Designing a minibinder against a Shimazuella histidine phosphatase family protein

Target sequence: MKLNTTLYFVRPGETDWNRNQRMQGRTDSPLTLVGVDQAKTLSQRLEHIDFHAIYTSESKRACDTASYILHNRKIKLRKTKDLTEMYLGEWEGCTLSEIQFQYPDEYHLFWKNPSSYEATESKGETFVDVQERVIPFVQNIVERHVGETILLVTHAIVIKLLVNFYGGEDLSSLWESPYYDSTSSFIMEFTQNEVHLSFEGERLGY

Starting binder: MSEEGREEFLRESFRIVRRILKENGLSLKPFGRLYIGFLEFARLPEEEAVALARRIDPGMSEEVARRVVRGIKRAAEELL

Predicted structure:
């Protein structure tokens, strides 16, 4: 009776804030022309996969990316707040240099000790806050879609957290996994008692 | 069961597991690699669920495993 459930995770194409090296969480900015091309390339790479449904972060950048992948498919597209990027609070719209200057202690924790990042000054989410919404969401999807292949359009930090958790690692190693570009897919295959992780596409540096 | 109840149950179950493991110096690592759904945990008889939790993490004492299982079952009674 138990069949594999396969989840594809992808992220939005490049946005104006990505191009300008500004931290982007809950706040949105438009896809750039490069970002649109990335979404179209991703759609082409995924065209042979028969998705049963698409779930997307409610962010417009994610919904726009999901729309390119949906294209002419006759399947449901569902939005959820649970797949939204980490809320970064006062850091949103700032460059890394501005954040490091203004919030040096929290900046250090964010990158060097994620489990101790409490978001006291930023007033955003902690990494644990994000885990507590995305991990149960993934479990719900796996249980709802037994034997099906599902696309999830989400964001970089969410994918890092899921790779970290399902890879069997603590938050202390969150940033050790590689980044993947916006034309890549991260794949989790859930069997009876195991999760198998894989990746399709091009690896970026750290 | 309602969709909202199921979603809340899964969130609460994850919080319970995280809290109890942290209080006892234990890691979530085994629960990421060895998948079992919280609904399955809630349905098993208590002793079977305790045995399963300890197979997932052999470092978990019987007392800690029982706290986890009972927490998940209470969440199921309240939310499902």
């Amino acid at each position: 009776m138990k069949l594999n459930t396969t989840l594809y995770f992808v992220r939005p194409g490049e946005t104006d804030w990505n191009r300008n090296q500004r931290m982007q969480g809950r706040t949105d900015s438009p896809l750039t022309l490069v970002g649109v091309d990335q979404a179209k390339t991703l759609s082409q790479r995924l065209e042979h996969i028969d998705f049963h449904a698409i779930y997307t972060s409610e962010s417009k950048r994610a919904c726009d990316t999901a729309s390119y992948i949906l294209h002419n498919r006759k399947i449901k597209l569902r939005k959820t707040k649970d797949l939204t990027e980490m809320y970064l609070g006062e850091w949103e719209g700032c460059t890394l240099s501005e954040i490091q200057f203004q919030y040096p202690d929290e900046y250090h924790l964010f990158w060097k000790n994620p489990s101790s990042y409490e978001a006291t000054e930023s007033k955003g989410e902690t990494f644990v806050d994000v885990q507590e919404r995305v991990i149960p969401f993934v479990q719900n999807i796996v249980e709802r879609h037994v034997g099906e292949t599902i696309l999830l359009v989400t964001h970089a930090i969410v994918i890092k957290l899921l790779v970290n958790f399902y890879g069997g690692e603590d938050l202390s190693s969150l940033w050790e996994s590689p980044y993947y570009d916006s034309t890549s897919s991260f794949i989790m295959e859930f069997t009876q008692n195991e999760v198998h992780l894989s990746f399709e596409g091009e690896r970026l540096g750290y | 069961m309602s969709e909202e109840g199921r979603e809340e149950f899964l969130r609460e179950s994850f919080r319970i597991v995280r809290r109890i493991l942290k209080e006892n110096g234990l890691s979530l690592k085994p629960f990421g690699r060895l998948y079992i759904g919280f609904l399955e945990f809630a349905r098993l008889p208590e002793e079977e669920a305790v045995a399963l939790a300890r197979r997932i993490d052999p470092g978990m004492s019987e007392e800690v495993a029982r706290r986890v299982v009972r927490g998940i079952k209470r969440a199921a009674e309240e939310l499902l």

Every structure and every change in binding described here comes from prediction rather than measurement.

1. Can a binder with isoleucine in place of Glu3, tyrosine in place of Arg6 and histidine in place of Ser27 out-bind the starting design? No, it is predicted to fall far short. Salt bridges to the target's Arg144 and Glu143 disappear, as does a hydrogen bond to its Asp170. Tyr6 still hydrogen-bonds to Glu143, but a neutral ring is probably a poor substitute for a complementary charge.

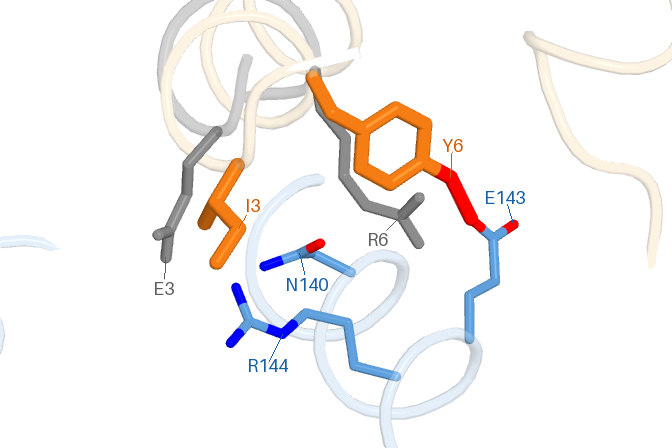
The swaps to Tyr6 and Ile3 beside target Asn140, Glu143 and Arg144, with old side chains gray, new ones orange and target residues blue. Dashes in these pictures mark polar contacts in a single prediction; some don't hold up in repeat predictions, and the text doesn't count them.

2. Good or bad for binding: glutamate in place of Phe14, arginine in place of Lys29 and aspartate in place of Glu40? Very bad, the prediction says, and no reliable complex emerges. Phe14, in the binder's first helix, ordinarily lies against the target's Gln131, Glu132, Ile135, Pro136 and Phe165. Putting a charge on this largely nonpolar patch is the likeliest problem, since the other swaps preserve their charges.

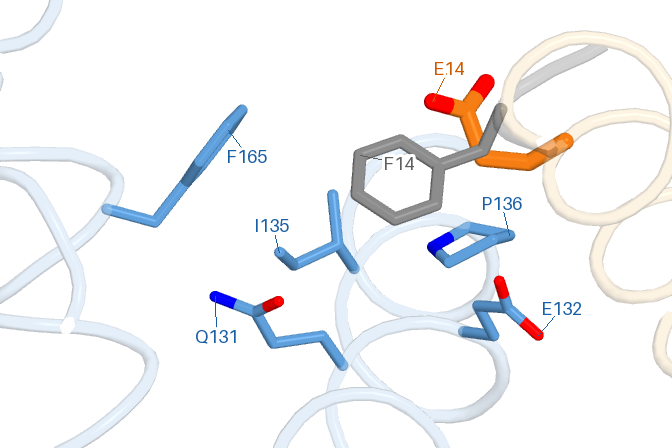
The swap to Glu14, overlaid on the earlier pose, with target Gln131, Glu132, Ile135, Pro136 and Phe165.

3. Do lysine in place of Glu3, valine in place of Leu28 and glutamate in place of Phe38 bring about stronger binding? No, predicted binding weakens sharply, with no trustworthy pose. Lys3 could repel the target's Arg144, while the other swaps alter residues resting on its Phe165 and Gln139. Their effects cannot be separated.

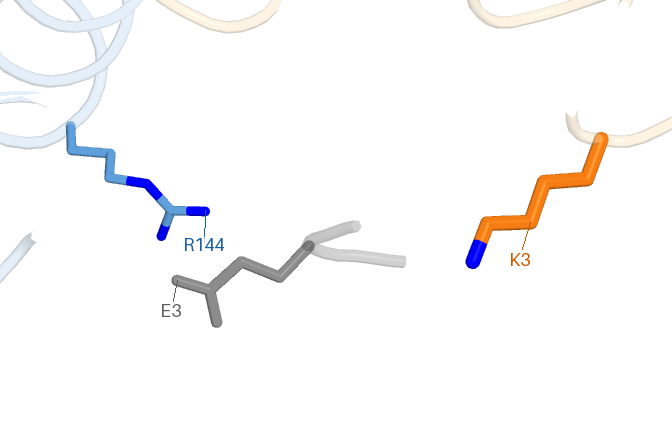
The swap to Lys3, overlaid on the earlier pose, with target Arg144.

4. What happens to complex formation with tryptophan in place of Leu28 and asparagine in place of Lys29? It is predicted to be disfavoured. These binder loop residues trade partners: Trp28 moves from the target's Phe165 to its Gly168 and Asp170, while Asn29 leaves that acidic loop for Phe165. Losing a positive charge there may hurt, and the binder's Phe38 also lets go of target Gln139.

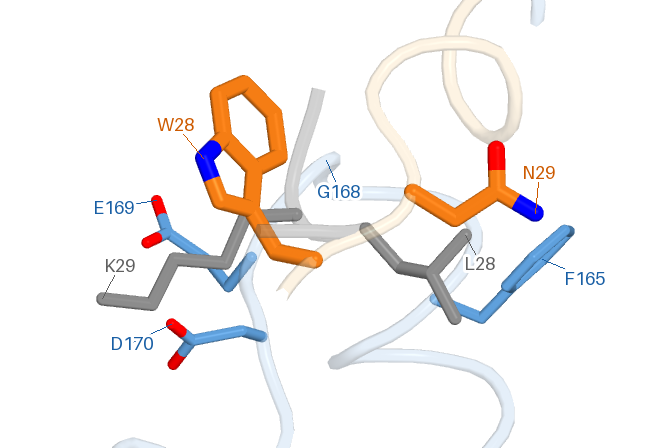
The swaps to Trp28 and Asn29, with the old binder overlaid on the new pose, near target Phe165, Gly168, Glu169 and Asp170.

5. Is a candidate with valine in place of Phe14, asparagine in place of Lys29 and threonine in place of Ile36 worth synthesizing for tighter binding? No, it is predicted to bind far worse, and its placement is uncertain. Ile36 only grazed the target, so suspicion falls on the others: valine covers less surface than phenylalanine, and asparagine lacks lysine's reach and charge.

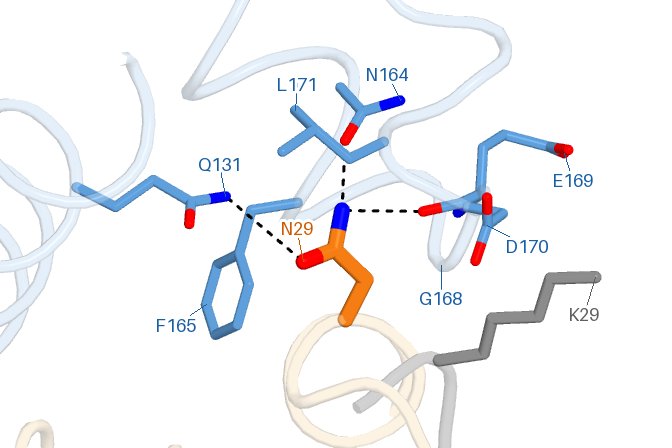
The swap to Asn29 near target Phe165, Gly168, Glu169 and Asp170.

6. With valine in place of Gly32, serine in place of Leu34 and histidine in place of Tyr35, should we expect improvement? No, expect a steep decline. In the binder's second helix, Val32 gains contact with the target's Gln139, Phe165 and Tyr166. However, His35 turns toward target Thr191 and Gln192, abandoning tyrosine's packing on Gln139, Val142 and Phe190, and the binder's Phe14 loses part of its patch. These losses apparently outweigh the gains.

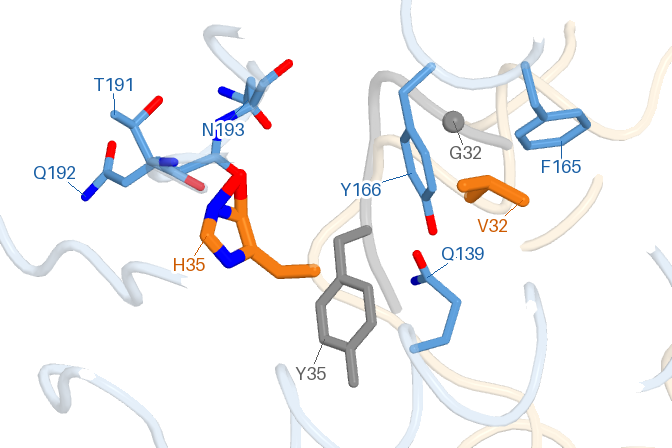
The swaps to His35 and Val32, with the old binder overlaid on the new pose, near target Gln139, Phe165, Tyr166, Thr191 and Gln192.

7. Can glutamine in place of Glu3 and isoleucine in place of Leu10 beat the best design so far, still the starting one? No, the candidate is predicted to fall short. Ile10 adds the target's Pro136 to its contact with Asn140, but the salt bridges from binder positions 3 and 6 vanish and Phe14 loses some packing. Branching close to the backbone may disturb how this helix sits.

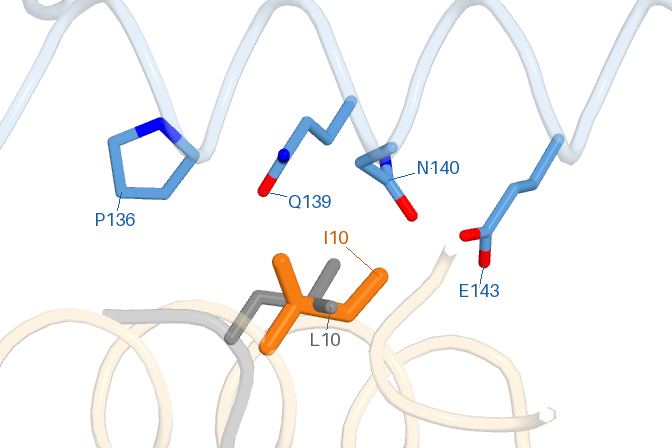
The swap to Ile10 beside target Pro136, Gln139, Asn140 and Glu143.

8. Good or bad for binding: leucine in place of Glu3, glutamine in place of Arg6 and aspartate in place of Ser27? Very bad, by prediction. The pose shifts, the salt bridges to target Arg144 and Glu143 go, and Asp27 fails to keep serine's hydrogen bond to target Asp170. Two carboxylates would be expected to repel.

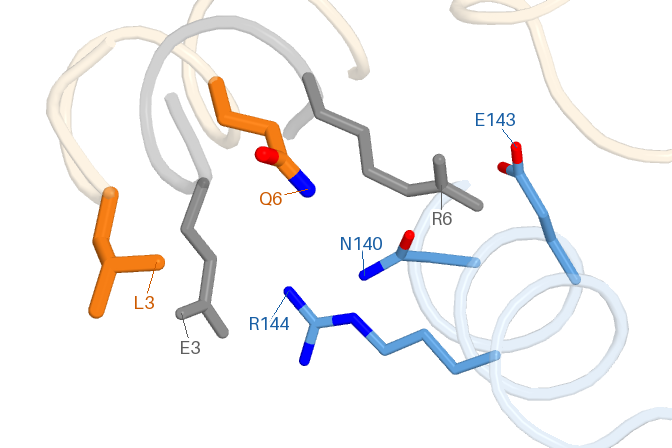
The swaps to Gln6 and Leu3 beside target Asn140, Glu143 and Arg144.

9. Do histidine in place of Arg15 and arginine in place of Glu40 strengthen binding? No, it is predicted to weaken. His15 keeps only a hydrogen bond to the target's Glu132, where arginine offered packing and a salt bridge. Arg40 exchanges a salt bridge with target Lys2 for a hydrogen bond to Asn193. Either lost charge pair could matter.

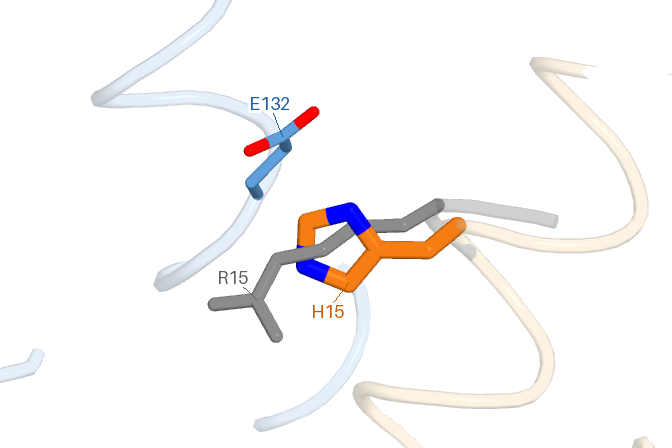
The swap to His15 beside target Glu132.

10. How does complex formation respond to methionine in place of Arg11 and serine in place of Lys29? It is predicted to be disfavoured. Met11 still rests on the target's Pro136 but cannot form a salt bridge with its Asp82. Ser29 gains a hydrogen bond to target Asp170, which seemingly fails to make up for two missing positive charges and looser contacts from the binder's Tyr35 and Phe38.

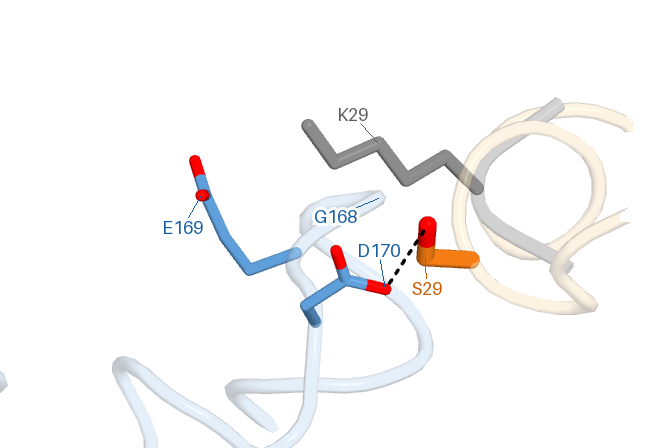
The swap to Ser29 beside target Gly168, Glu169 and Asp170.

11. Is it worth synthesizing a candidate with lysine in place of Arg6, tyrosine in place of Phe31 and glutamine in place of Arg33? No, predicted binding is far worse. Lys6 keeps the salt bridge to target Glu143 but loses the hydrogen bond to Asn140, Gln33 merely brushes target Gly168, and position 31 remains marginal. The binder's Ser27 and Tyr35 also lose hydrogen bonds, though no single change clearly explains so large a drop.

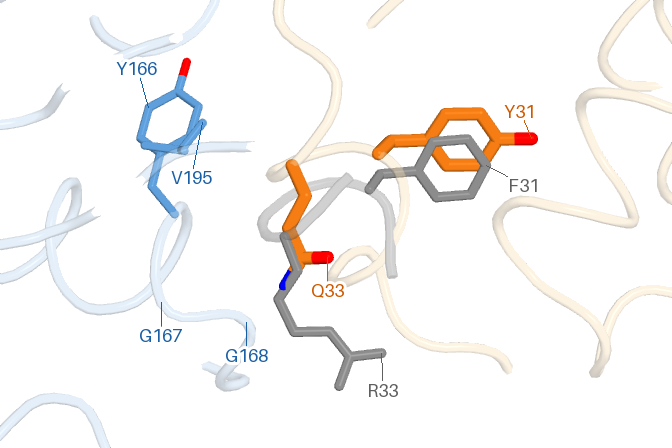
The swaps to Gln33 and Tyr31 near target Tyr166, Gly167, Gly168 and Val195.

12. Should we expect improvement from isoleucine in place of Phe14, histidine in place of Arg15 and aspartate in place of Ser27? No, expect a large decline. Ile14 no longer reaches the target's Gln131 or Phe165, suggesting that being hydrophobic is not enough here. Meanwhile, His15 scarcely meets target Glu132, and Asp27 sits near the like charge of target Asp170.

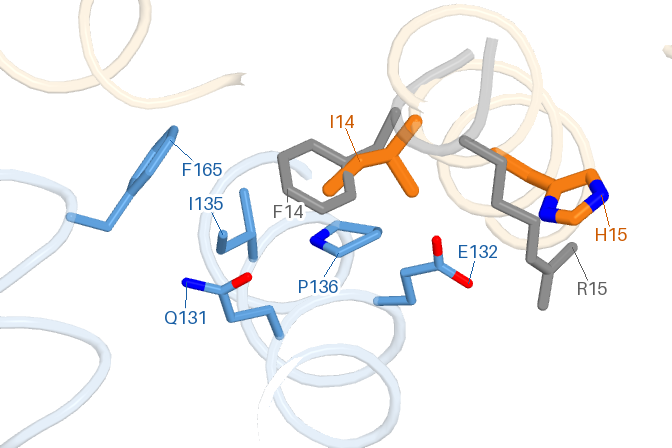
The swaps to Ile14 and His15 beside target Gln131, Glu132, Ile135, Pro136 and Phe165.

13. Can a candidate with lysine in place of Glu3 and glutamate in place of Arg15 out-bind the best design so far? No, it is predicted to fall far short, without a dependable pose. Both swaps reverse a charge, plausibly turning attraction to the target's Arg144 and Glu132 into repulsion.

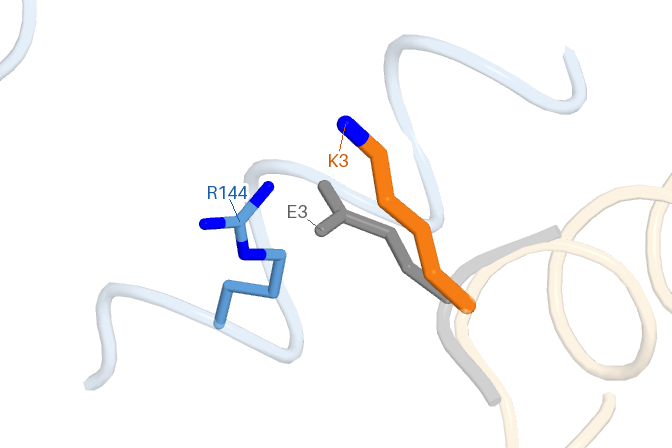
The swap to Lys3 beside target Arg144.

14. Good or bad for binding: leucine in place of Arg11, leucine in place of Gly32 and asparagine in place of Phe38? Very bad, as predicted, with no credible arrangement of the complex. The swaps remove the charge that paired with target Asp82 and the ring that lay on Gln139, while adding bulk near Phe165. Which matters most is unclear.

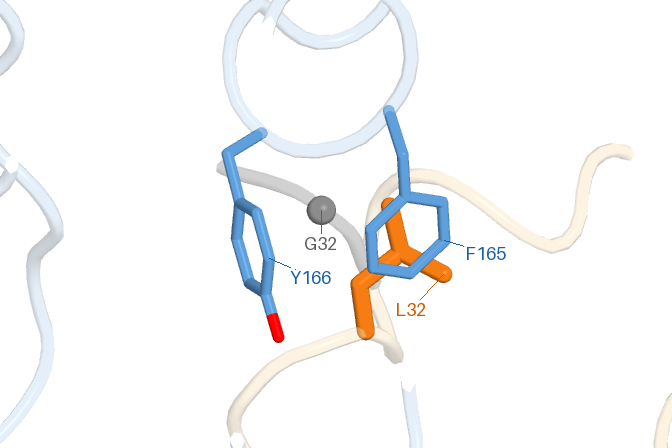
The swap to Leu32, overlaid on the earlier pose, with target Phe165 and Tyr166.

15. Do tyrosine in place of Gly32, tryptophan in place of Tyr35 and arginine in place of Leu44 bring about stronger binding? Yes, stronger binding is predicted, and all three swaps carry forward. Where glycine hardly made contact, Tyr32 lies against the target's Phe165, Tyr166 and Val195. The pose shifts, and Trp35 leaves tyrosine's site by target Val142 and Phe190 to cover Ile135, Pro136, Gln139 and Phe165. Together the broad rings probably bury enough nonpolar surface to offset several lost hydrogen bonds. Position 44 has no lasting target contact before or after.

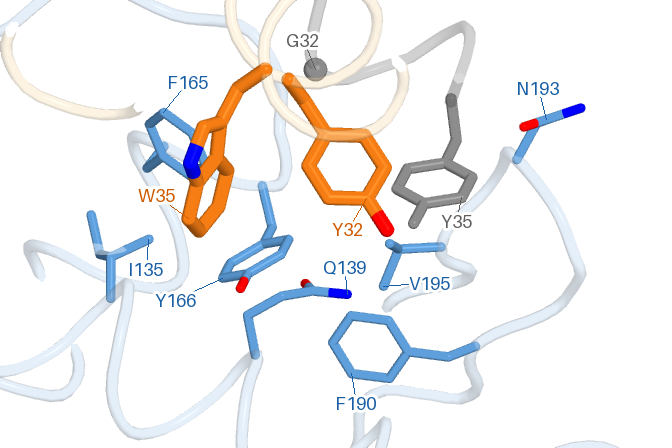
The swaps to Trp35 and Tyr32, with the old binder overlaid on the new pose, near target Ile135, Gln139, Phe165, Tyr166 and Val195.

16. What do glutamate in place of Leu28 and methionine in place of Phe31 do to complex formation in this new design? It is predicted to be favoured, and both swaps are kept. Met31 rests on the target's Phe165 as phenylalanine did, while Glu28 largely gives up leucine's contact with target Asp170. The binder's Lys29 settles against target Glu169 and Asp170, which may help, though the swapped residues' own contacts do not explain the gain.

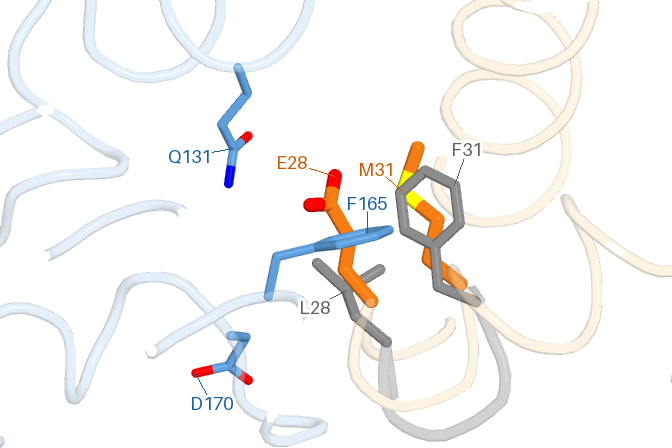
The swaps to Glu28 and Met31 near target Gln131, Phe165 and Asp170.

17. Is a candidate with tryptophan in place of Glu3 and glutamine in place of Arg33 worth synthesizing for tighter binding? Probably not; predicted binding looks about the same, so neither swap is kept. Trp3 lies against the target's Glu143 and Arg144, perhaps compensating for the lost salt bridge. Position 33 goes from slight contact to none that persists.

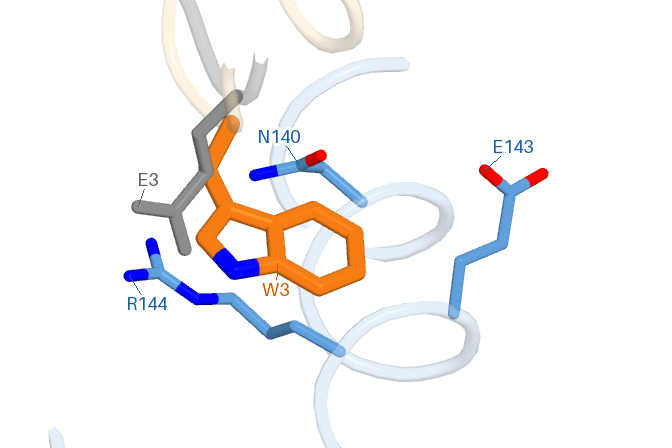
The swap to Trp3 beside target Asn140, Glu143 and Arg144.

The best design overall is candidate 16, which carries Glu28, Met31, Tyr32, Trp35 and Arg44. It has a confidently modelled interface and is predicted to bind far better than the starting design.

Final binder: MSEEGREEFLRESFRIVRRILKENGLSEKPMYRLWIGFLEFARRPEEEAVALARRIDPGMSEEVARRVVRGIKRAAEELL

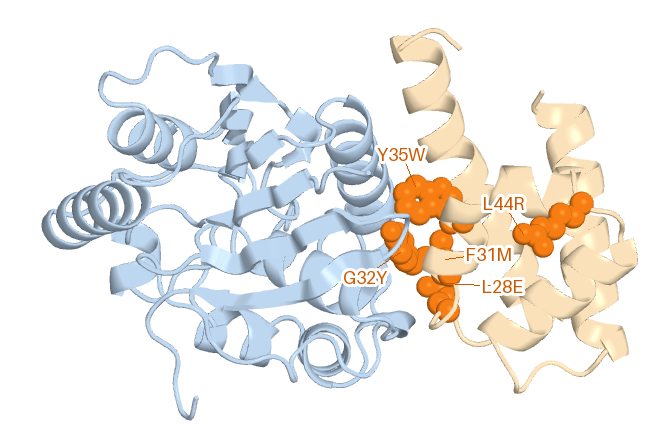
The whole final complex, with the target pale blue, the binder pale orange and side chains that differ from the start as orange spheres.

The predictions favour broad coverage of the target's nonpolar surface at Ile135, Pro136, Phe165, Tyr166 and Val195. Binder Phe14, Tyr32 and Trp35 supply aromatic rings, with Met31 alongside. Around them, the target's acids suit long, positive binder side chains: Arg6 for Glu143, Arg11 for Asp82, Arg15 and Arg18 for Glu132, and Lys29 for Glu169 and Asp170. Position 3 appears more flexible, with glutamate or tryptophan accommodated beside target Arg144.

The predictions argue against shrinking or charging Phe14, removing those positive charges, reversing salt bridges, or putting aspartate at binder position 27. Smaller hydrophobic residues at position 32 and histidine at 35 appear only in poorly faring candidates. Because every candidate combines swaps, these preferences are inferences, and no single swap's contribution is established.